# Design review: a nanobody against a Streptosporangiaceae ATP-binding protein

The starting design was a nanobody modelled across a helix and a β-strand of its target, an ATP-binding protein from Streptosporangiaceae. All structures and binding effects described here were computed, and none was measured.

Target sequence, possibly a single domain: MEIKIGVQSVHRELVVETDLSAEEIEEELRKALASEKGVFSLTDTKGRRVVVPVDSLGFVEIGEDESRPVGFGGTL

Starting nanobody: QVQLVESGGALVQPGGSLRLSCAASGFGFVTYYSRWYRQAPGKEREWVAGIDGESGDTSYEDSVEGRFTISRDDARNTVYLQMNSLKPEDTAVYYCTKLVRYLGTRPFEIYWGQGTQVTVSS

Predicted structure:
């Protein structure tokens, strides 16, 4: 699954490939938001850690194409 | 588009109270999470409190716990920070953030207010 992360003051988005489901990513985001030193972290498919403080987030876009079943129609 | 409007910042004496408000305008979204931050002159921005938009669970930075209360009014899309027993160390610009999710989509977007000044001085 592809995730795009916007970081404040950075014009280029981070693109992360992950094995997590959309639901698992949302849970990681919720845990980060609930903590004092809120840090949103993911491990990409190559084992690299991506770490973003929640107070630096601009957006998180969870990819839809990888969750789309074959034969259901077009991209939204 | 979502816009956040903060209000309630003022000059107050030590031991006083203030209530900050953060109203979100727009439609077609739900608030997933709200947080208050503050930034004193010459210091880094620090987290103060948060509230989960779904469960209502709250969390607080240690130095404000017991003195500050975060709450919400879902009908008005507004989050509050009730600040009691204010100290000079609470002097800062207070910022509200909201993580929103637009209905029918997966993207989360973070919005920030412009900040409201709180000054605690005798």
């Amino acid at each position: 699954m592809e995730i795009k992360i916007g970081v404040q003051s950075v014009h280029r988005e981070l693109v992360v490939e992950t094995d997590l489901s959309a639901e698992e990513i949302e849970e990681e985001l919720r845990k980060a938001l609930a903590s004092e030193k809120g840090v949103f972290s993911l491990t990409d498919t190559k084992g690299r850690r991506v770490v973003v403080p929640v107070d630096s987030l601009g957006f998180v876009e969870i990819g839809e194409d990888e969750s789309r079943p074959v034969g259901f129609g077009g991209t939204l | 588009q979502v816009q956040l409007v903060e209000s309630g910042g003022a000059l107050v004496q030590p031991g006083g109270s203030l209530r900050l408000s953060c109203a979100a305008s727009g439609f077609g979204f739900v608030t997933y999470y709200s947080r208050w931050y503050r930034q004193a002159p010459g210091k880094e921005r620090e987290w103060v409190a948060g509230i989960d938009g779904e469960s209502g669970d709250t969390s607080y930075e240690d130095s404000v716990e017991g003195r500050f209360t975060i709450s919400r009014d879902d009908a008005r899309n507004t989050v509050y920070l009730q600040m009691n027993s204010l100290k000079p160390e609470d002097t800062a610009v207070y910022y509200c953030t909201k993580l929103v999710r637009y209905l029918g989509t997966r993207p989360f977007e973070i919005y920030w207010g412009q900040g409201t000044q709180v000054t605690v001085s005798s």

Numbering runs sequentially along each chain and follows no antibody scheme. Residues belong to the nanobody unless marked as the target's.

CDR3 lay along the strand, with backbone hydrogen bonds from F108 to target V60 and from I110 to target G58. In CDR1, Y32 and Y33 faced the helix between target E26 and A34, while D52 and E54 of CDR2 formed salt bridges with target R30. Framework residues met target E36 and D55. Each mutant was made from, and compared with, the best design up to that point, called the working design.

## The helix face and the CDR3 strand

Y33T replaced a CDR1 tyrosine that rested against target L33 and A34. Predicted binding was reduced. The mutant could not be placed reliably on the target, so its contacts are unknown, though threonine may be too short to cover this nonpolar patch.

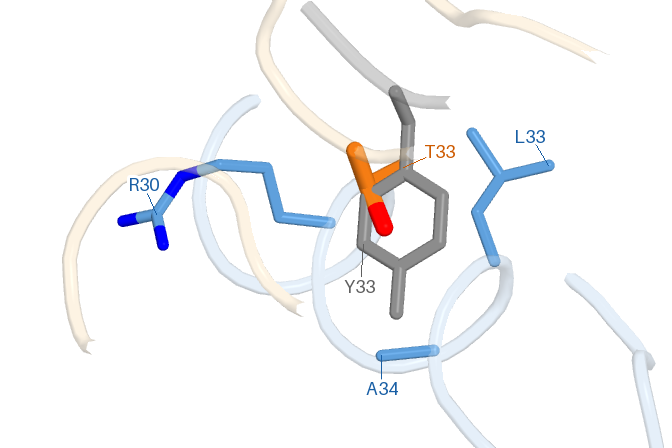
Y33T beside target R30, L33 and A34, with the old side chain in gray, the new one in orange and target residues in blue. In every panel, a dashed line is a polar contact in that particular model; some don't hold up in repeat predictions, and the text doesn't count them.

F108Y/I110V altered both strand-pairing residues: F108 touched target E26, L29 and I62, and I110 lay over target L57, G58 and F59. The mutant scored about level with the start and was set aside. Both backbone bonds survived, and Y108 hydrogen-bonded to target E26. That gain may have been offset by thinner nonpolar packing and the loss of R101's salt bridge to the same glutamate.

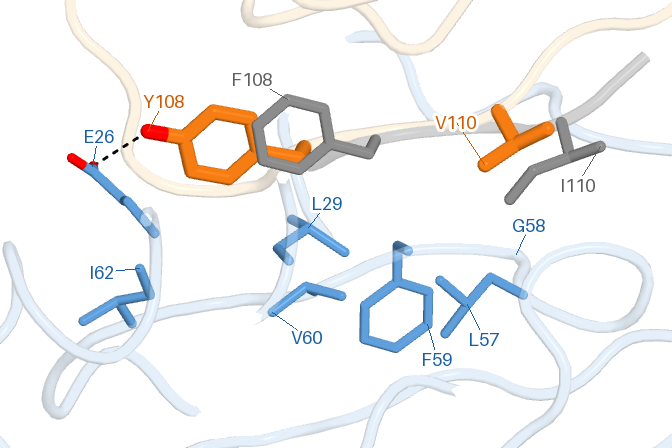
F108Y/I110V with target E26, L29, L57 to V60, and I62.

P107L exchanged a CDR3 proline that contacted target E61. Predicted binding improved greatly, and this became the working design. L107 reached target F59 as well as E61, and E109 also met target F59. R106 gained contact with target A22 and a backbone hydrogen bond to target I62, although R101 lost its salt bridge. Leucine offers more nonpolar surface and lifts proline's backbone constraint, which probably let the loop pair further along the strand.

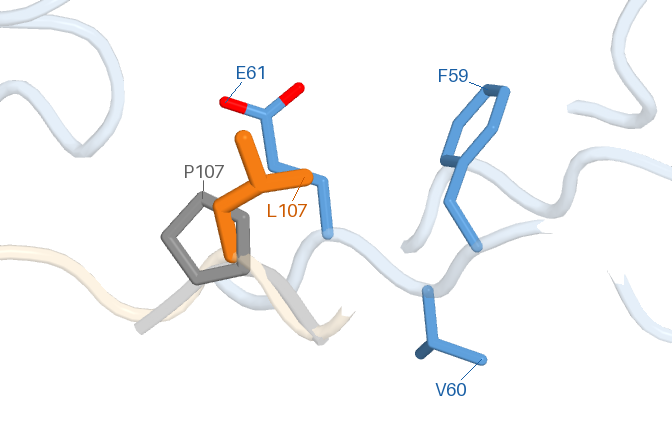
P107L against target F59, V60 and E61.

Y33R put a positive charge in place of the ring covering target L33 and A34. It scored far below the working design. Arginine still touched both and hydrogen-bonded to the backbone of target L33, but Y32 lost its bond to target E26 and E109 left target F59. A charged group seems poorly suited to this patch.

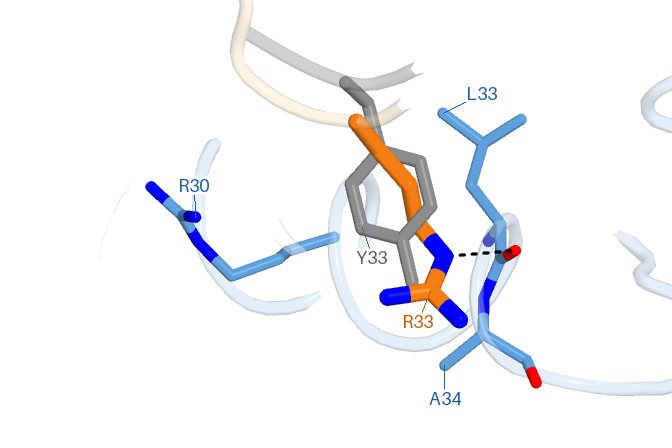
Y33R near target R30, L33 and A34.

L103V shortened a CDR3 residue that had no stable contact with the target. Predicted binding was essentially unchanged, and leucine stayed. Valine made no lasting contact either, which likely explains the indifference.

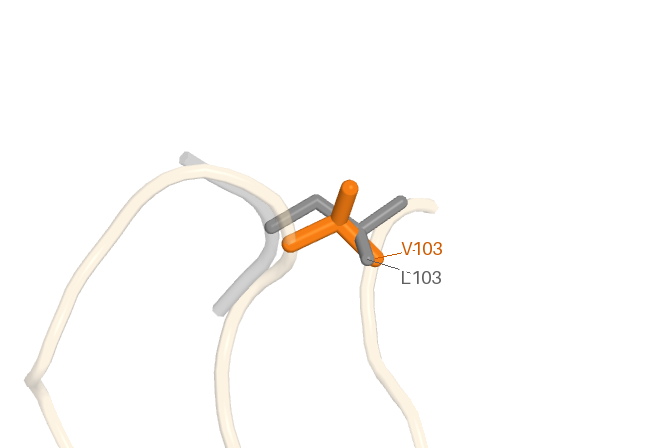
L103V, with no target residue near enough to be drawn.

In T105M/R106N, the original threonine had no consistent partner, while the arginine lay against target A22 and I62. The pair reduced predicted binding. M105 remained unengaged, and N106 kept the backbone bond to target I62 without reaching target A22. E109 lost target F59, while R101 regained its salt bridge. The shorter side chain at 106 is a plausible cause, but neither substitution was tested alone.

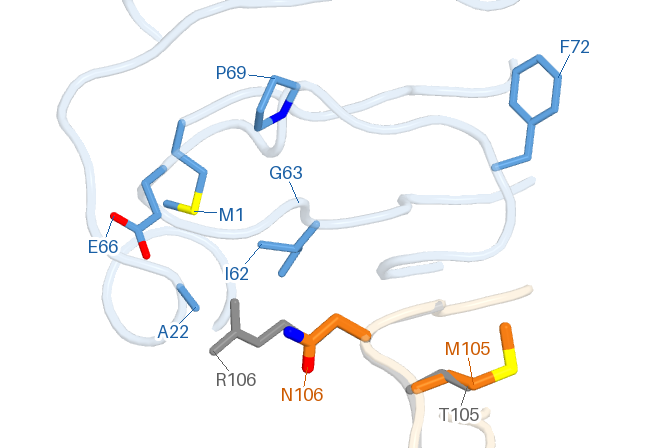
T105M/R106N with nearby target residues, including A22, I62 and G63.

## Around target R30

Y32F removed the hydroxyl from a CDR1 tyrosine that touched target L29 and R30 and hydrogen-bonded to target R30 and the target E26 backbone. The mutant scored above the working design and replaced it. F32 lacked those bonds but fitted against target E26, L29, R30 and L33. This part of the helix apparently favored broad nonpolar contact over a hydroxyl that must shed water to bind.

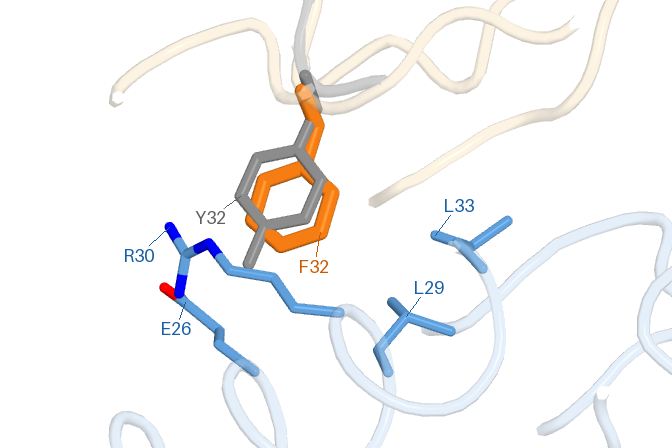
Y32F against target E26, L29, R30 and L33.

F32Q/E109S replaced that ring on the helix along with the CDR3 glutamate next to target F59. Predicted binding fell. Q32 hydrogen-bonded to target R30 but lost the ring's packing, and S109 only grazed target G58 and F59. A salt bridge from R35 to target D55 also disappeared. Losing the ring probably mattered, though the pair does not isolate it.

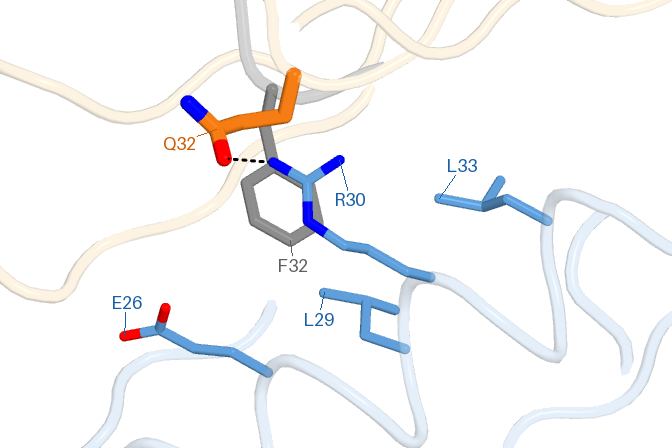
The F32Q substitution with target E26, L29, R30 and L33.

D52W introduced tryptophan where a CDR2 aspartate formed a salt bridge with target R30. Predicted binding was sharply reduced. W52 touched target R30 and A34 without pairing charges, while F32 lost target E26 and L29, and Y33 lost target A34. The bulky ring likely disturbed CDR1 in addition to removing a useful charge.

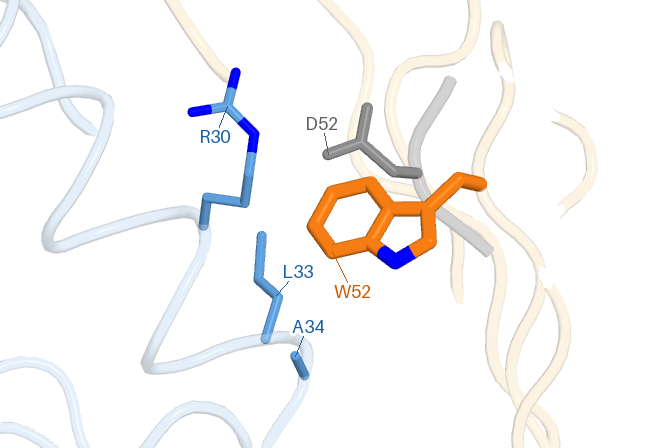
D52W beside target R30, L33 and A34.

Y33R/R106K changed the tyrosine on target L33 and A34 and the arginine on target A22 and I62. This mutant fell far below the working design. R33 again bonded to the backbone of target L33, and K106 traded target A22 for a salt bridge with target E26. Since Y33R alone had caused a large drop, it could account for this one, leaving the effect of lysine uncertain.

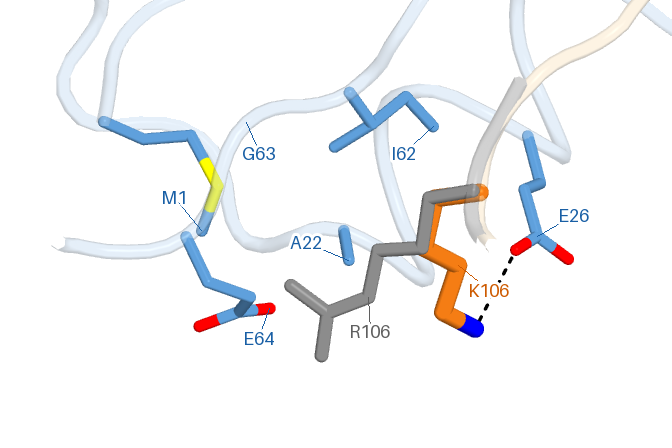
The R106K substitution with target residues including A22, E26 and I62.

## The start of the target strand and the aromatic contacts

I110T placed a polar side chain at a CDR3 position that now touched only target G58. There was little change in predicted binding, and isoleucine was retained. T110 preserved that contact and its backbone bond, adding a hydrogen bond to the backbone of target L57. The new bond may have just repaid the cost of taking a hydroxyl out of water.

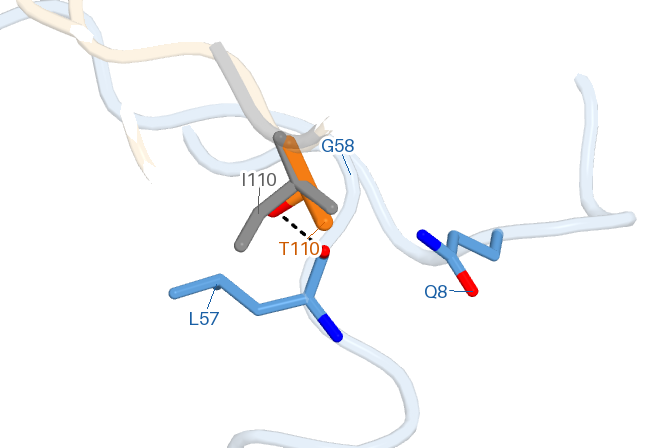
I110T near target Q8, L57 and G58.

Y33F/I110L modified the ring over target L33 and A34 and the isoleucine on target G58. Predicted binding improved, and both substitutions were carried forward. F33 added target R30 to its contacts, while L110 shifted onto target D55 and L57 with its backbone bond intact. Target D55 gained a salt bridge with R45 and contact with W112, giving up polar bonds to R35 and Y37. Better nonpolar fit at either site could explain the gain.

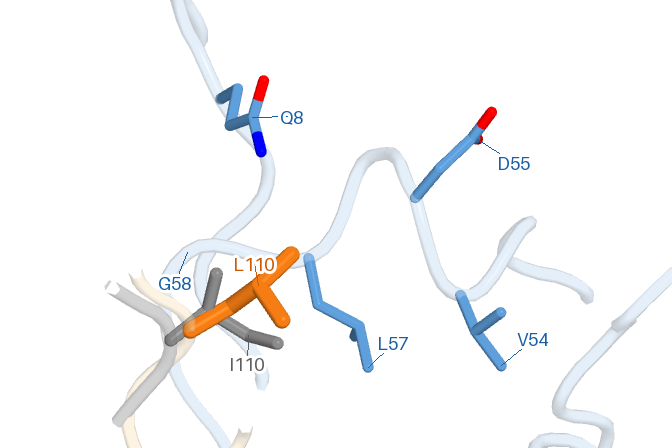
The I110L substitution with target Q8, V54, D55, L57 and G58.

F32Q/L110V replaced the ring spanning target E26, L29, R30 and L33 and the leucine on target D55 and L57. It scored below the working design. Q32 once more offered only hydrogen bonds to target R30. V110 touched target L57 and G58 but missed target D55, which also lost its bridge to R45. Both mutants containing Q32 fared poorly, consistent with a preference for a ring there.

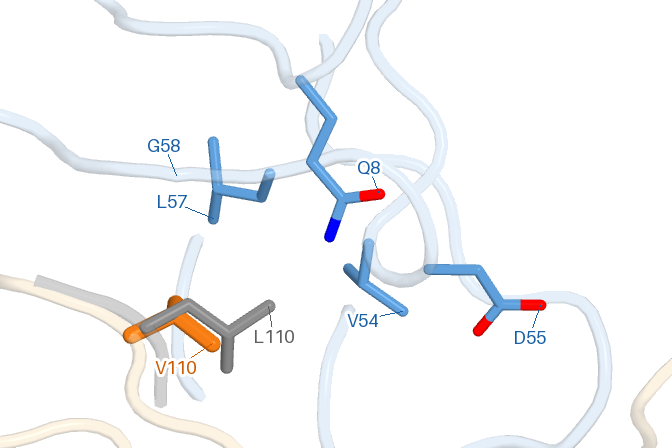
The L110V substitution with target Q8, V54, D55, L57 and G58.

F33G/F108Y removed the side chain lying on target R30, L33 and A34, and added a hydroxyl to the ring among target E26, L29, V60 and I62. Predicted binding was reduced. G33 hardly reached target L33, whereas Y108 kept the old contacts and hydrogen-bonded to target E26. The uncovered helix patch is therefore the likelier cause.

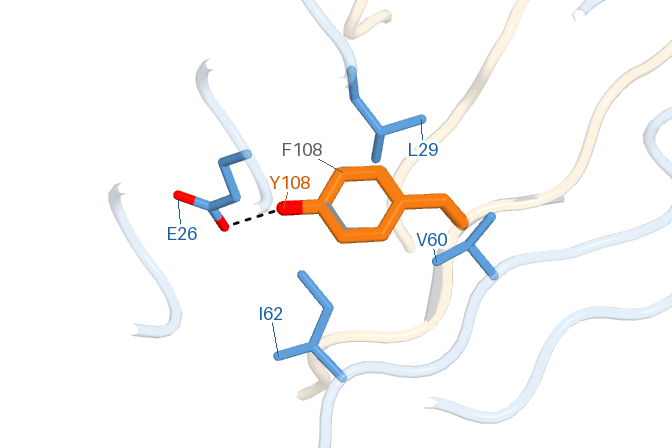
The F108Y substitution among target E26, L29, V60 and I62.

F108Y/L110I combined the same change to the ring between helix and strand with a return to isoleucine where leucine met target D55 and L57. The result scored below the working design. Y108 bonded to target E26 but no longer packed against target V60. I110 withdrew to target G58, and both R45 and W112 lost target D55. This suggests that leucine's shape supported the neighboring framework contacts, although tyrosine may share the blame.

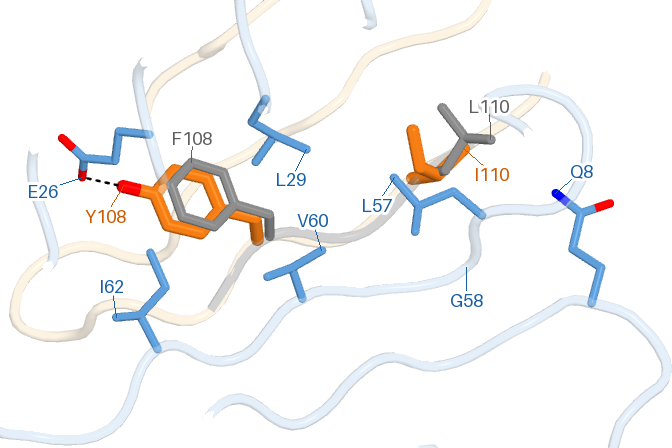
F108Y/L110I with target residues including E26, L29, L57, G58, V60 and I62.

## Charged positions in the CDRs

R35E/D52E reversed the charge of a CDR1 arginine bonded to the backbone of target L33 and S35, and lengthened the aspartate paired with target R30. Predicted binding declined. E35 still touched target L33 but made neither hydrogen bond, presumably because glutamate's side chain cannot donate them. E52 kept its salt bridge, yet E54 lost its own and S59 lost a bond to the target A34 backbone. Either substitution could have been responsible.

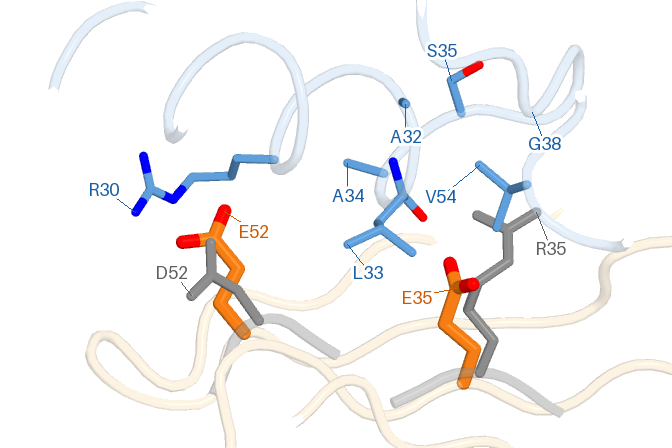
R35E/D52E with target residues including R30, L33, A34 and S35.

D52F swapped the same aspartate, the partner of target R30, for a nonpolar ring. A large reduction in predicted binding followed. F52 contacted target R30, L33 and A34, but the salt bridge was gone, and both F33 and S59 lost hold of target A34. As with tryptophan, lost charge and crowding probably outweighed the added surface.

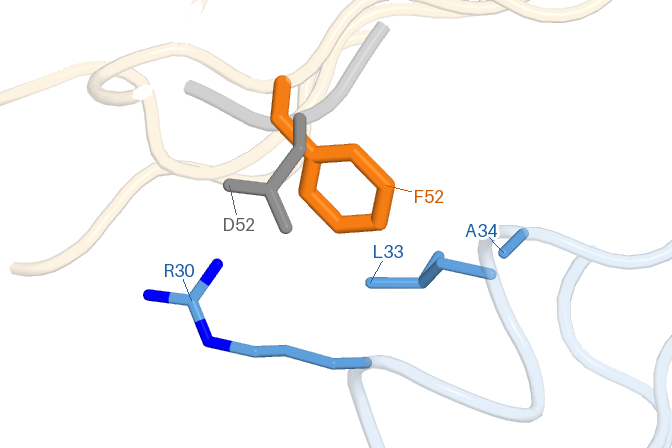
D52F beside target R30, L33 and A34.

E109R reversed a CDR3 charge that by now only brushed target G58 and F59. Predicted binding stayed about the same, so the substitution was not kept. Arginine made equally faint contact, suggesting that this side chain contributed little.

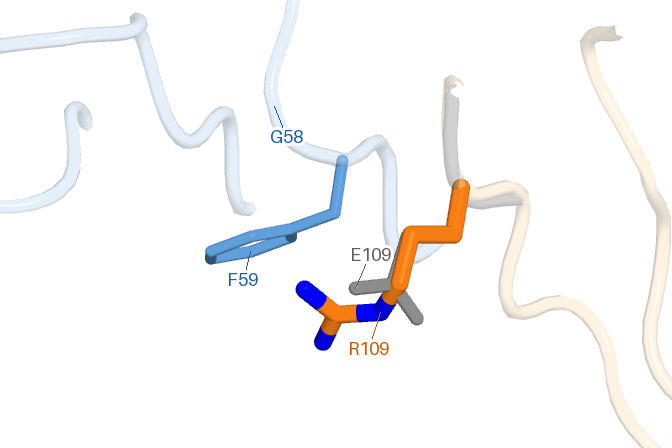
E109R near target G58 and F59.

E54W replaced the other CDR2 acid bridged to target R30. It scored on a par with the working design, which was retained. W54 merely skimmed target R30. The contacts do not explain why losing this bridge cost so little, though D52 may have been a sufficient partner.

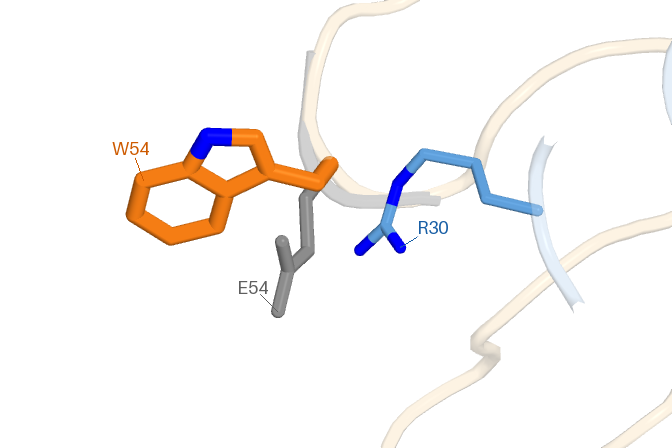
E54W next to target R30.

## The whole interface

The best design of the series was Y32F/Y33F/P107L/I110L. Its predicted binding was far above that of the start, and its interface was modelled with confidence.

Final nanobody: QVQLVESGGALVQPGGSLRLSCAASGFGFVTFFSRWYRQAPGKEREWVAGIDGESGDTSYEDSVEGRFTISRDDARNTVYLQMNSLKPEDTAVYYCTKLVRYLGTRLFELYWGQGTQVTVSS

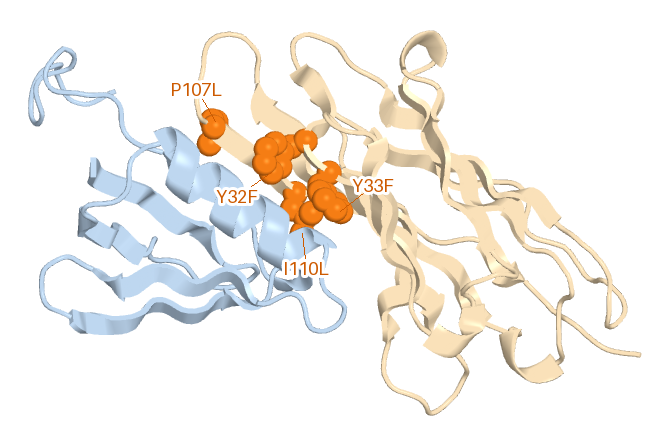
The final complex, with the target in pale blue, the nanobody in pale orange and side chains that differ from the start as orange spheres.

Along the strand, the predictions favored a CDR3 whose backbone paired with target G58, V60 and I62. Leucine in place of proline at 107, covering target F59 and E61, gave the one large gain. The best arrangement also had a long arginine at 106, phenylalanine at 108 between helix and strand, and leucine at 110 reaching target D55, although these preferences rest on paired substitutions.

On the helix, the predictions favored nonpolar aromatic rings at 32 and 33 and a compact acid at 52 facing target R30. A hydrogen-bond donor at 35 probably helped too. Positions 54, 103 and 109 each tolerated the replacement tested alone there. The clearest things to avoid were arginine or small residues at 33 and bulky aromatics at 52, followed by glutamine at 32. An added side-chain hydrogen bond was no reliable route to better predicted binding, especially where it displaced nonpolar packing.